# Fitting a helix to a greasy, aromatic patch on a bacterial kinase domain

The target is a protein kinase domain-containing protein from *Xanthomonas citri*, and the binder is a small helical protein of 72 residues. Protein kinases transfer phosphate from ATP to other molecules. The site poses a mixed chemical problem: greasy and aromatic side chains make up much of the surface, but lysines, a histidine and glutamines sit among them. A binder has to cover the first group without leaving the second unsatisfied.

Both the structures and the binding effects described here are computed from models, not measured, so each effect is a prediction.

Target sequence: MMSAQLNLDLVAEQLCQQCGFEFKGLLGKGAFKSAYLSVHKSYPFALKIAAIAGDANRLVREADALKECSHASVAKLLQAFSYAHGTHHLWVVYEEYLGGGTLEARLKLGALPPAVVRALGVRLAEVLEHLESKRLVHRDIKPANIMFRDDRDPHPEVSPHFFLRDQALGG

Parent sequence at the outset: MSKKRKELLEKVKNVKNEEDLREGEKILAEAIRELTEAQKAGKTPVVKEWNELAPYILDYQIAYPKVKKEAQ

Co-folded model of the target and the binder:
Amino acid sequence: MMSAQLNLDLVAEQLCQQCGFEFKGLLGKGAFKSAYLSVHKSYPFALKIAAIAGDANRLVREADALKECSHASVAKLLQAFSYAHGTHHLWVVYEEYLGGGTLEARLKLGALPPAVVRALGVRLAEVLEHLESKRLVHRDIKPANIMFRDDRDPHPEVSPHFFLRDQALGG
Amino acid sequence: MSKKRKELLEKVKNVKNEEDLREGEKILAEAIRELTEAQKAGKTPVVKEWNELAPYILDYQIAYPKVKKEAQ
């Protein structure tokens, strides 16, 4: 019965079917938010869906600003939109999938080599300068939001997760 | 989307060089702007139209690193 329940798994599967994407499965699930791994022509990406209670205007403004960010060290926001699904208002995000895990996870394995630390510092400074040039302010840069593209990449990427995890999926 | 916009989006499927990347970026930016403005204006921005655009965005993202790698 759709009227009393929200099934984000089904919504994600339907979105993938409508777009021609391969649905691969759940990445993480909360009460009002879920993230899924999806694939298009061998390109993996994260499909995130959240039920939101308030208006989407702030989320739309943040998404618009993130789409204008074109920096190698910022994980790409591919598309974001909202729509009504039954009695719920959903926020849908397609973003670059970064398979190398978080800086937080790597730090639990031990100290990073000095060259990696220097590269991280340089890249973070570049990201902050780029965002400032776009008049964007960040409030949630932390190891959990800094991700690597793969296990062997010494140059961590700043994930859009730190822009969207606390604000878009906070529902 | 208009017929003209759909014809332009087909070019995004075949991005092979840096000129194609620049054209593809412009095509995608305008399509995204058009749908965003319709949604803001209270027109029923249909999930269907966003779903039609999504694979073109991903095609561009797939092509981008390949073209940049070959240009090095």

The binder's helix 3 does most of the work. Its L58 packs against the target's F21, H40, Y43 and F45, while W50 covers Q79 and F81. Polar contacts flank this core: N51 hydrogen-bonds to Q18, and D59 hydrogen-bonds to H40 and forms a salt bridge with K41. From helix 2, Q39 hydrogen-bonds to S82, reaching both its side chain and its backbone.

## P55→Y

P55 sits on the binder's helix 3 and packs against F21 of the target. The change replaces a compact, rigid ring with a much larger aromatic one carrying a hydroxyl.

Per the model, P55→Y probably lowers affinity for the target, so the parent sequence stands. The placement of Y55 is too uncertain to assign it contacts. Its bulk may be hard to fit where proline sits close to F21.

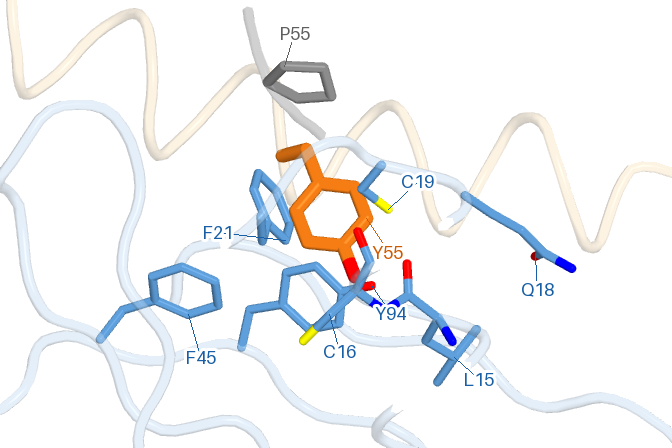
P55→Y laid onto the parent pose, near F21, F45 and Y94 of the target, with the old side chain gray, the new one orange and the target's residues blue. Here and below, any dashes link polar atoms that lie close in one sampled model; a bond that most other predictions lack is treated as absent in the text.

## L58→T

L58, in the middle of the helix 3 contact surface, touches F21, H40, Y43 and F45. Threonine is shorter and brings a hydroxyl group.

The L58→T mutant is set against the parent sequence, and its predicted binding is found to be inferior. L58 is retained. The model gives no reliable position for T58, but a smaller, more polar side chain probably fills this largely aromatic surroundings less well.

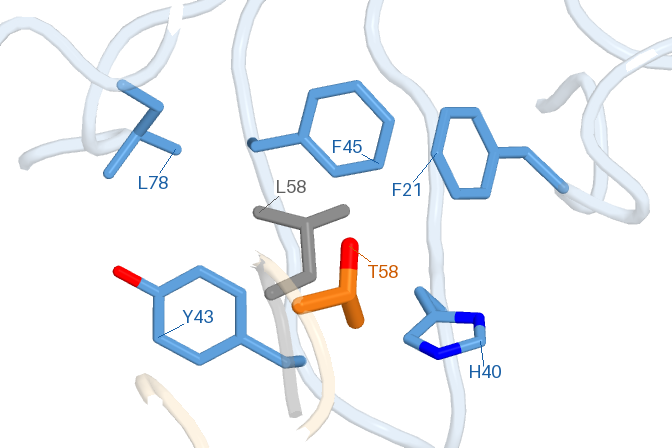
L58→T laid onto the parent pose, with F21, H40, Y43 and F45 of the target.

## I57→L

I57 neighbors L58 on helix 3, but packs against a different target residue, Q79. Leucine has the same number of carbons as isoleucine, with the branch one position farther from the backbone.

With I57→L, the predicted affinity of the binder for the target falls, and isoleucine stays. L57 cannot be placed with confidence. Since size and greasiness barely change, the difference in shape is the likeliest reason, though the contacts do not demonstrate it.

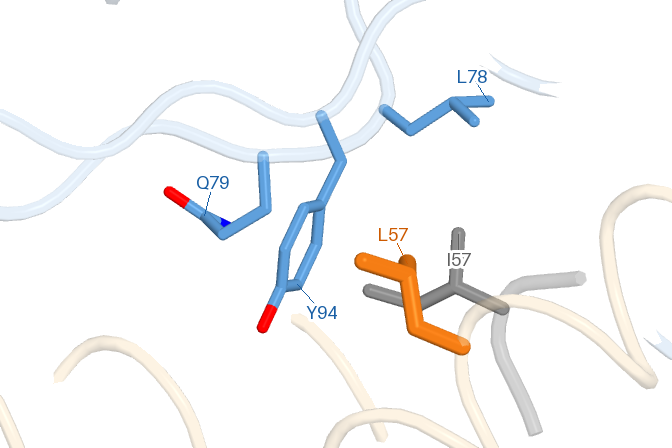
I57→L beside L78, Q79 and Y94 of the target.

## D59→E

D59 on helix 3 handles the polar edge of the site, with a hydrogen bond to the target's H40 and a salt bridge with its K41. Glutamate keeps the negative charge and adds one carbon to the side chain.

The D59→E mutant should, by this prediction, bind the target less avidly than the parent sequence, which is kept. No dependable contacts can be listed for E59. Charge is conserved, so the extra length is the probable problem.

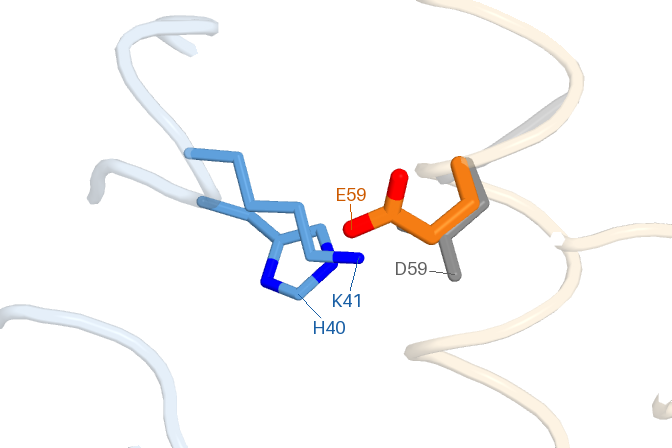
D59→E laid onto the parent pose, facing H40 and K41 of the target.

## I62→K

I62 lies one helical turn beyond L58 and packs against the target's Y43. Lysine exchanges its greasy side chain for a long one with a positive charge.

Here I62→K is examined, and predicted binding to the target is diminished by it. The parent sequence still carries I62. K62 has no trustworthy modeled position. A charged group is probably a poor replacement for greasy packing against Y43, and the target's own positive K41 is close by.

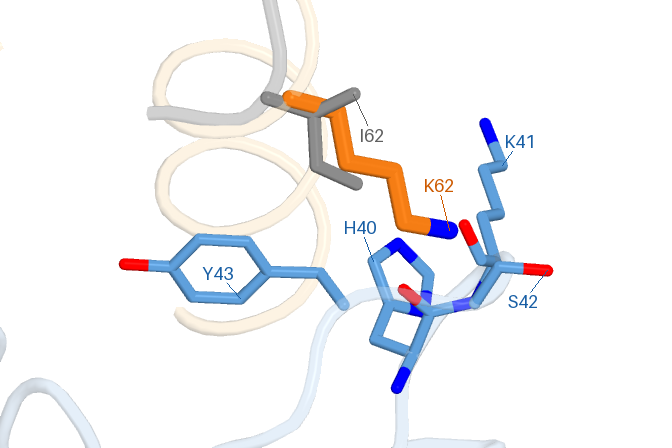
I62→K laid onto the parent pose, with H40, K41 and Y43 of the target.

## L58→Q

This change returns to L58 and its contacts with F21, H40, Y43 and F45. Glutamine is of similar length to leucine but ends in a polar amide.

Per the model, L58→Q probably lowers affinity for the target, and leucine remains. The pose of Q58 is unresolved. Length alone does not seem to be enough here; the likely cost is putting a polar amide among mostly aromatic neighbors.

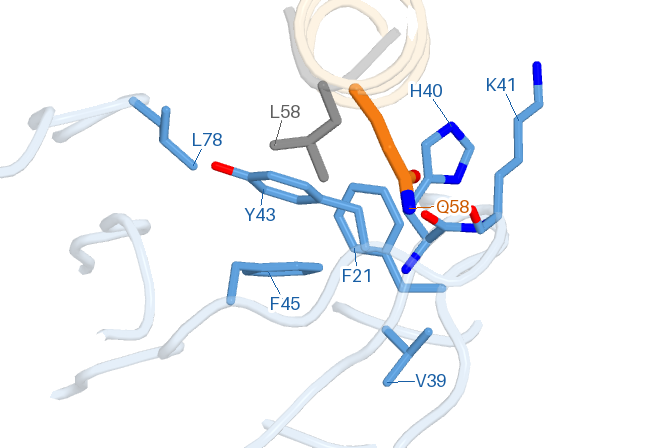
L58→Q laid onto the parent pose, surrounded by F21, H40, Y43 and F45 of the target.

## L58→Y

The same leucine, touching the same four target residues, is now replaced by tyrosine. This adds an aromatic ring that could in principle stack with the target's own.

The L58→Y mutant is set against the parent sequence, and its binding is predicted to be inferior. The parent is unchanged. The modeling does not settle where Y58 goes. The ring is considerably larger than leucine, so crowding is a reasonable inference.

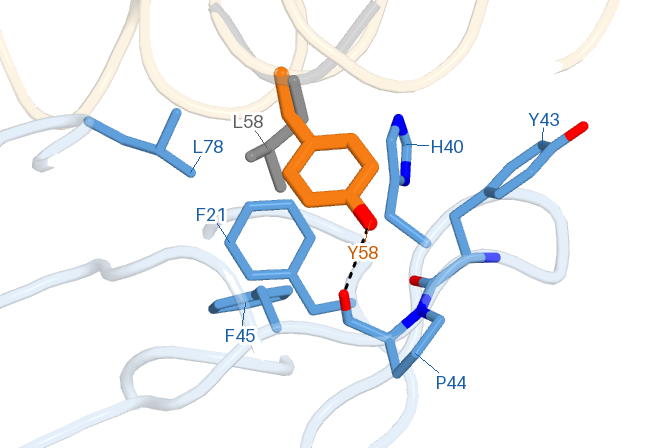
L58→Y near F21, H40, Y43 and F45 of the target.

## L58→I

Isoleucine at 58 preserves leucine's size and greasy character, but moves the branch next to the backbone. The leucine it replaces packs against F21, H40, Y43 and F45.

With L58→I, the predicted affinity of the binder for the target rises by a large margin. I58 enters the parent sequence. It packs against F21, H40 and F45, while the binder's P55 gains a contact with H40. The listed contact with Y43 disappears, so contacts alone do not explain the size of the gain; a better fit of the branched shape is a plausible reason.

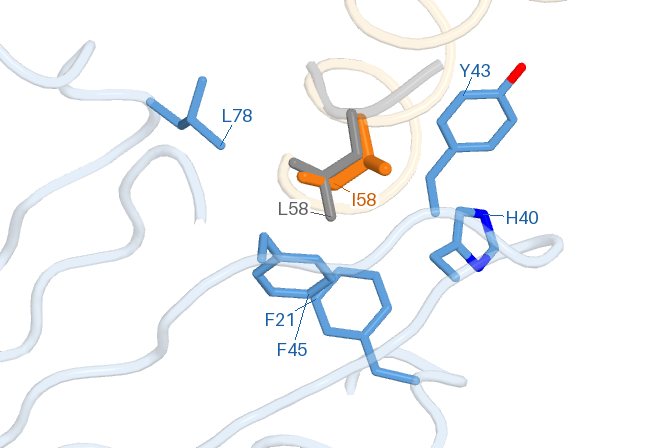
L58→I with F21, H40, Y43 and F45 of the target.

## I62→P

In the parent carrying I58, I62 packs against both K41 and Y43 of the target. Proline is smaller, and its ring ties the side chain to the backbone.

The I62→P mutant should, on this prediction, bind the target far less avidly than the parent sequence, so I62 stays. P62 has no settled contacts. Proline loses much of isoleucine's greasy reach and generally disfavors the interior of a helix; either could contribute.

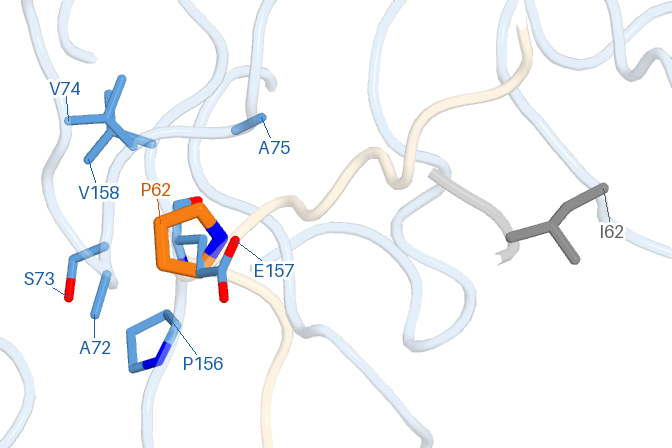
I62→P laid onto the parent pose, with V74, P156 and V158 among the target residues drawn.

## A54→F

A54 is a small residue on helix 3, packed against the target's F21. Phenylalanine would offer a much larger aromatic surface at the same point.

Here A54→F is examined, and predicted binding to the target is strongly diminished by it. Alanine is kept. F54 has no well-defined modeled contacts. The most likely reason is size: a spot that accommodates a methyl group may have no room for a full ring.

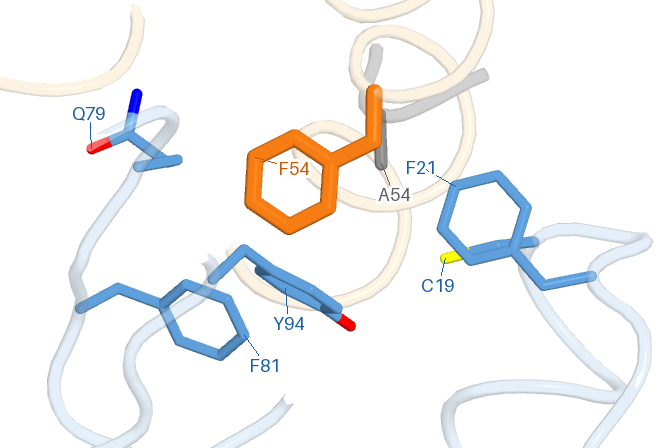
A54→F near C19, F21, F81 and Y94 of the target.

## P45→N

P45 is in the loop between helices 2 and 3 and makes no steady contact with the target. Asparagine removes the rigid ring and adds a polar amide.

Per the model, P45→N probably boosts affinity for the target, and N45 joins I58 in the parent sequence. N45 makes no steady target contact either, so the interface does not explain the gain. An indirect effect, through a less constrained loop, is possible but unproven.

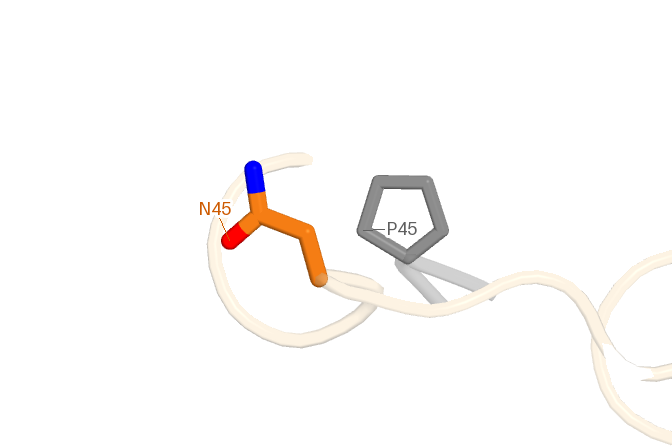
P45→N in the binder's loop, with no target residue close enough to be drawn.

## I62→M

I62 again packs against the target's K41 and Y43. Methionine is also greasy, but longer, unbranched and more flexible.

The I62→M mutant is set against the parent sequence, and its binding is predicted to be far inferior. Isoleucine remains. M62 keeps the contact with Y43 but loses the one with K41, and the binder's Q61 no longer packs against Y43. Greasiness alone is apparently insufficient; the flexible, unbranched shape may suit this spot poorly.

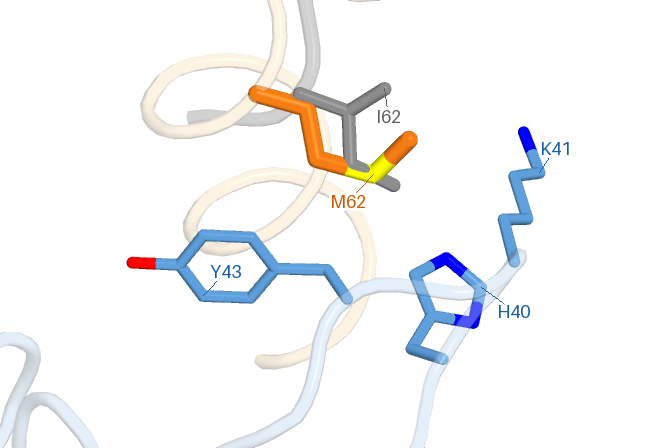
I62→M beside H40, K41 and Y43 of the target.

## N51→Q

N51 on helix 3 hydrogen-bonds to the target's Q18 and packs against Q18 and C19. Glutamine carries the same amide on a side chain one carbon longer.

With N51→Q, the predicted affinity of the binder for the target falls steeply, and N51 is retained. Yet Q51 hydrogen-bonds to the backbone of L15 and to Y94, and packs against L15, Q18 and C19. Elsewhere, V47 gains packing on F81, and W50's backbone gains a hydrogen bond to Q79. Only the hydrogen bond to Q18 is lost. The contact list therefore does not account for the drop, though the longer, more flexible side chain may carry a cost.

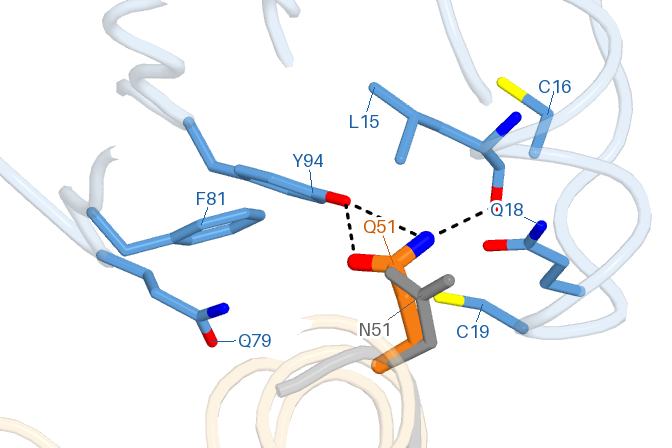
N51→Q with L15, Q18, C19 and Y94 of the target.

## I58→L

This change reverses the one at 58, now in a parent that also carries N45. I58 touches F21, H40, Y43 and F45 here.

The I58→L mutant should, as predicted, bind the target less avidly than the parent sequence, so I58 stays. L58 packs against the same four residues, while N51 loses its packing on Q18. The preference for isoleucine thus holds in both backgrounds. Since the direct contacts match, a subtle difference in fit is the likeliest reason.

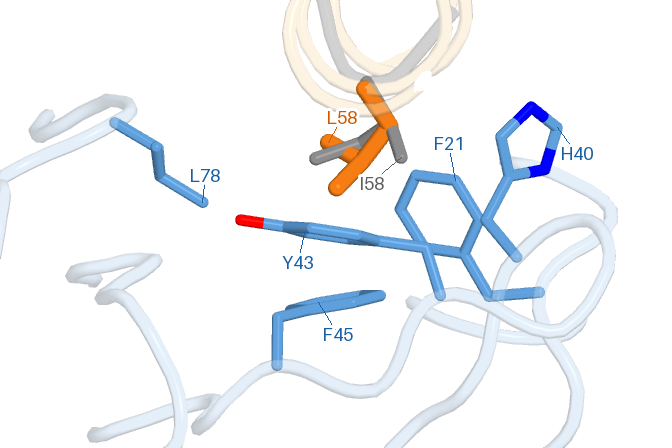
I58→L among F21, H40, Y43 and F45 of the target.

## P65→K

P65 lies toward the end of helix 3 and has no steady contact with the target. Lysine brings a long, flexible, positively charged side chain.

Here P65→K is examined, and predicted binding to the target is enhanced by it. K65 is carried forward with I58 and N45. It only grazes Y43, too slight a contact to explain the gain. Lysine is more compatible with a helix than proline, so a steadier helix end is one possibility.

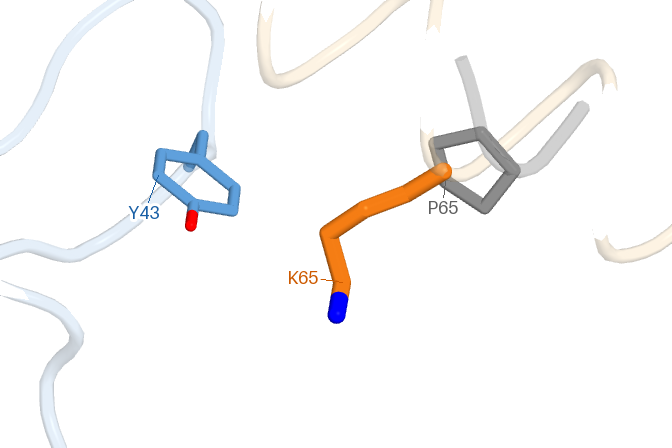
P65→K near Y43 of the target.

## I62→N

In this parent, I62 packs against the target's Y43. Asparagine is shorter and ends in a polar amide.

Per the model, I62→N probably lowers affinity for the target by a wide margin, and I62 is kept. N62 cannot be positioned reliably. Losing greasy surface next to Y43 is the probable reason.

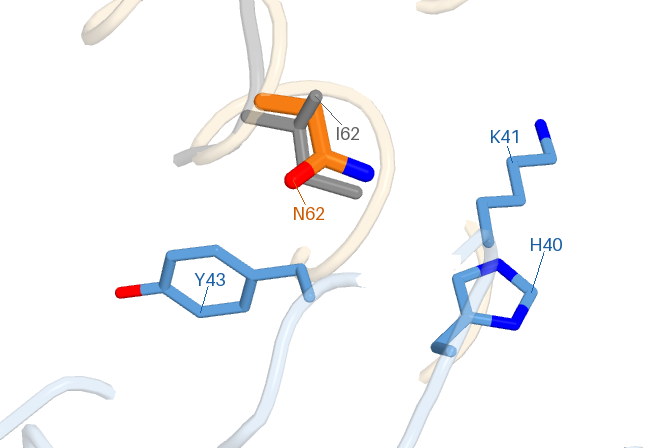
I62→N laid onto the parent pose, with H40, K41 and Y43 of the target.

## The resulting design

The overall best design carries L58→I, P45→N and P65→K, and is predicted to bind far better than the original sequence.

Best design: MSKKRKELLEKVKNVKNEEDLREGEKILAEAIRELTEAQKAGKTNVVKEWNELAPYIIDYQIAYKKVKKEAQ

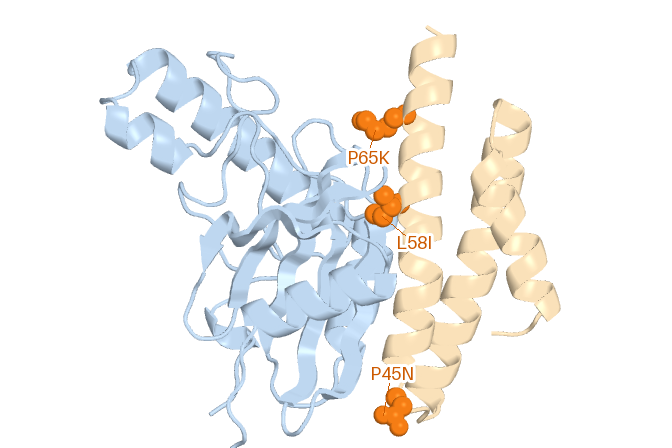
The whole complex, with the target pale blue, the binder pale orange, and the side chains that differ from the original sequence shown as orange spheres.

## What this target wants from a binder

The predictions favor a greasy, closely fitted center on helix 3. At 58, facing F21, H40, Y43 and F45, isoleucine is preferred to leucine in both comparisons, and threonine, glutamine and tyrosine all fall short of leucine. The advice is to keep this side chain greasy, branched and moderate in size. At 62, against Y43, isoleucine outperforms lysine, proline, methionine and asparagine, so neither polarity nor flexible greasiness is a good substitute.

Nearby positions look sensitive to size and shape. Small A54 and compact P55 suit the surface around F21 better than the large aromatics tried there, and I57 is preferred to leucine beside L78 and Q79. W50 covers Q79 and F81, and V47 packs on Y83, but neither is varied, so their importance is inferred only from contacts.

The polar positions appear to need the right length as well as the right chemistry. D59 pairs with H40 and K41 better than glutamate is predicted to, and N51 is strongly preferred to glutamine near Q18 and C19, even though glutamine makes more contacts. Counting contacts is therefore a poor guide on its own. Q39, bonded to the backbone of S82, and Q61, bonded to K76, complete the polar rim, but are also untested.

Finally, positions away from the main contacts deserve attention. Replacing proline at 45 and 65 is predicted to help, with little or no direct contact to explain it. These are useful leads for the binder's own structure, not proof of a general rule against proline: at 55, it is proline that the predictions favor.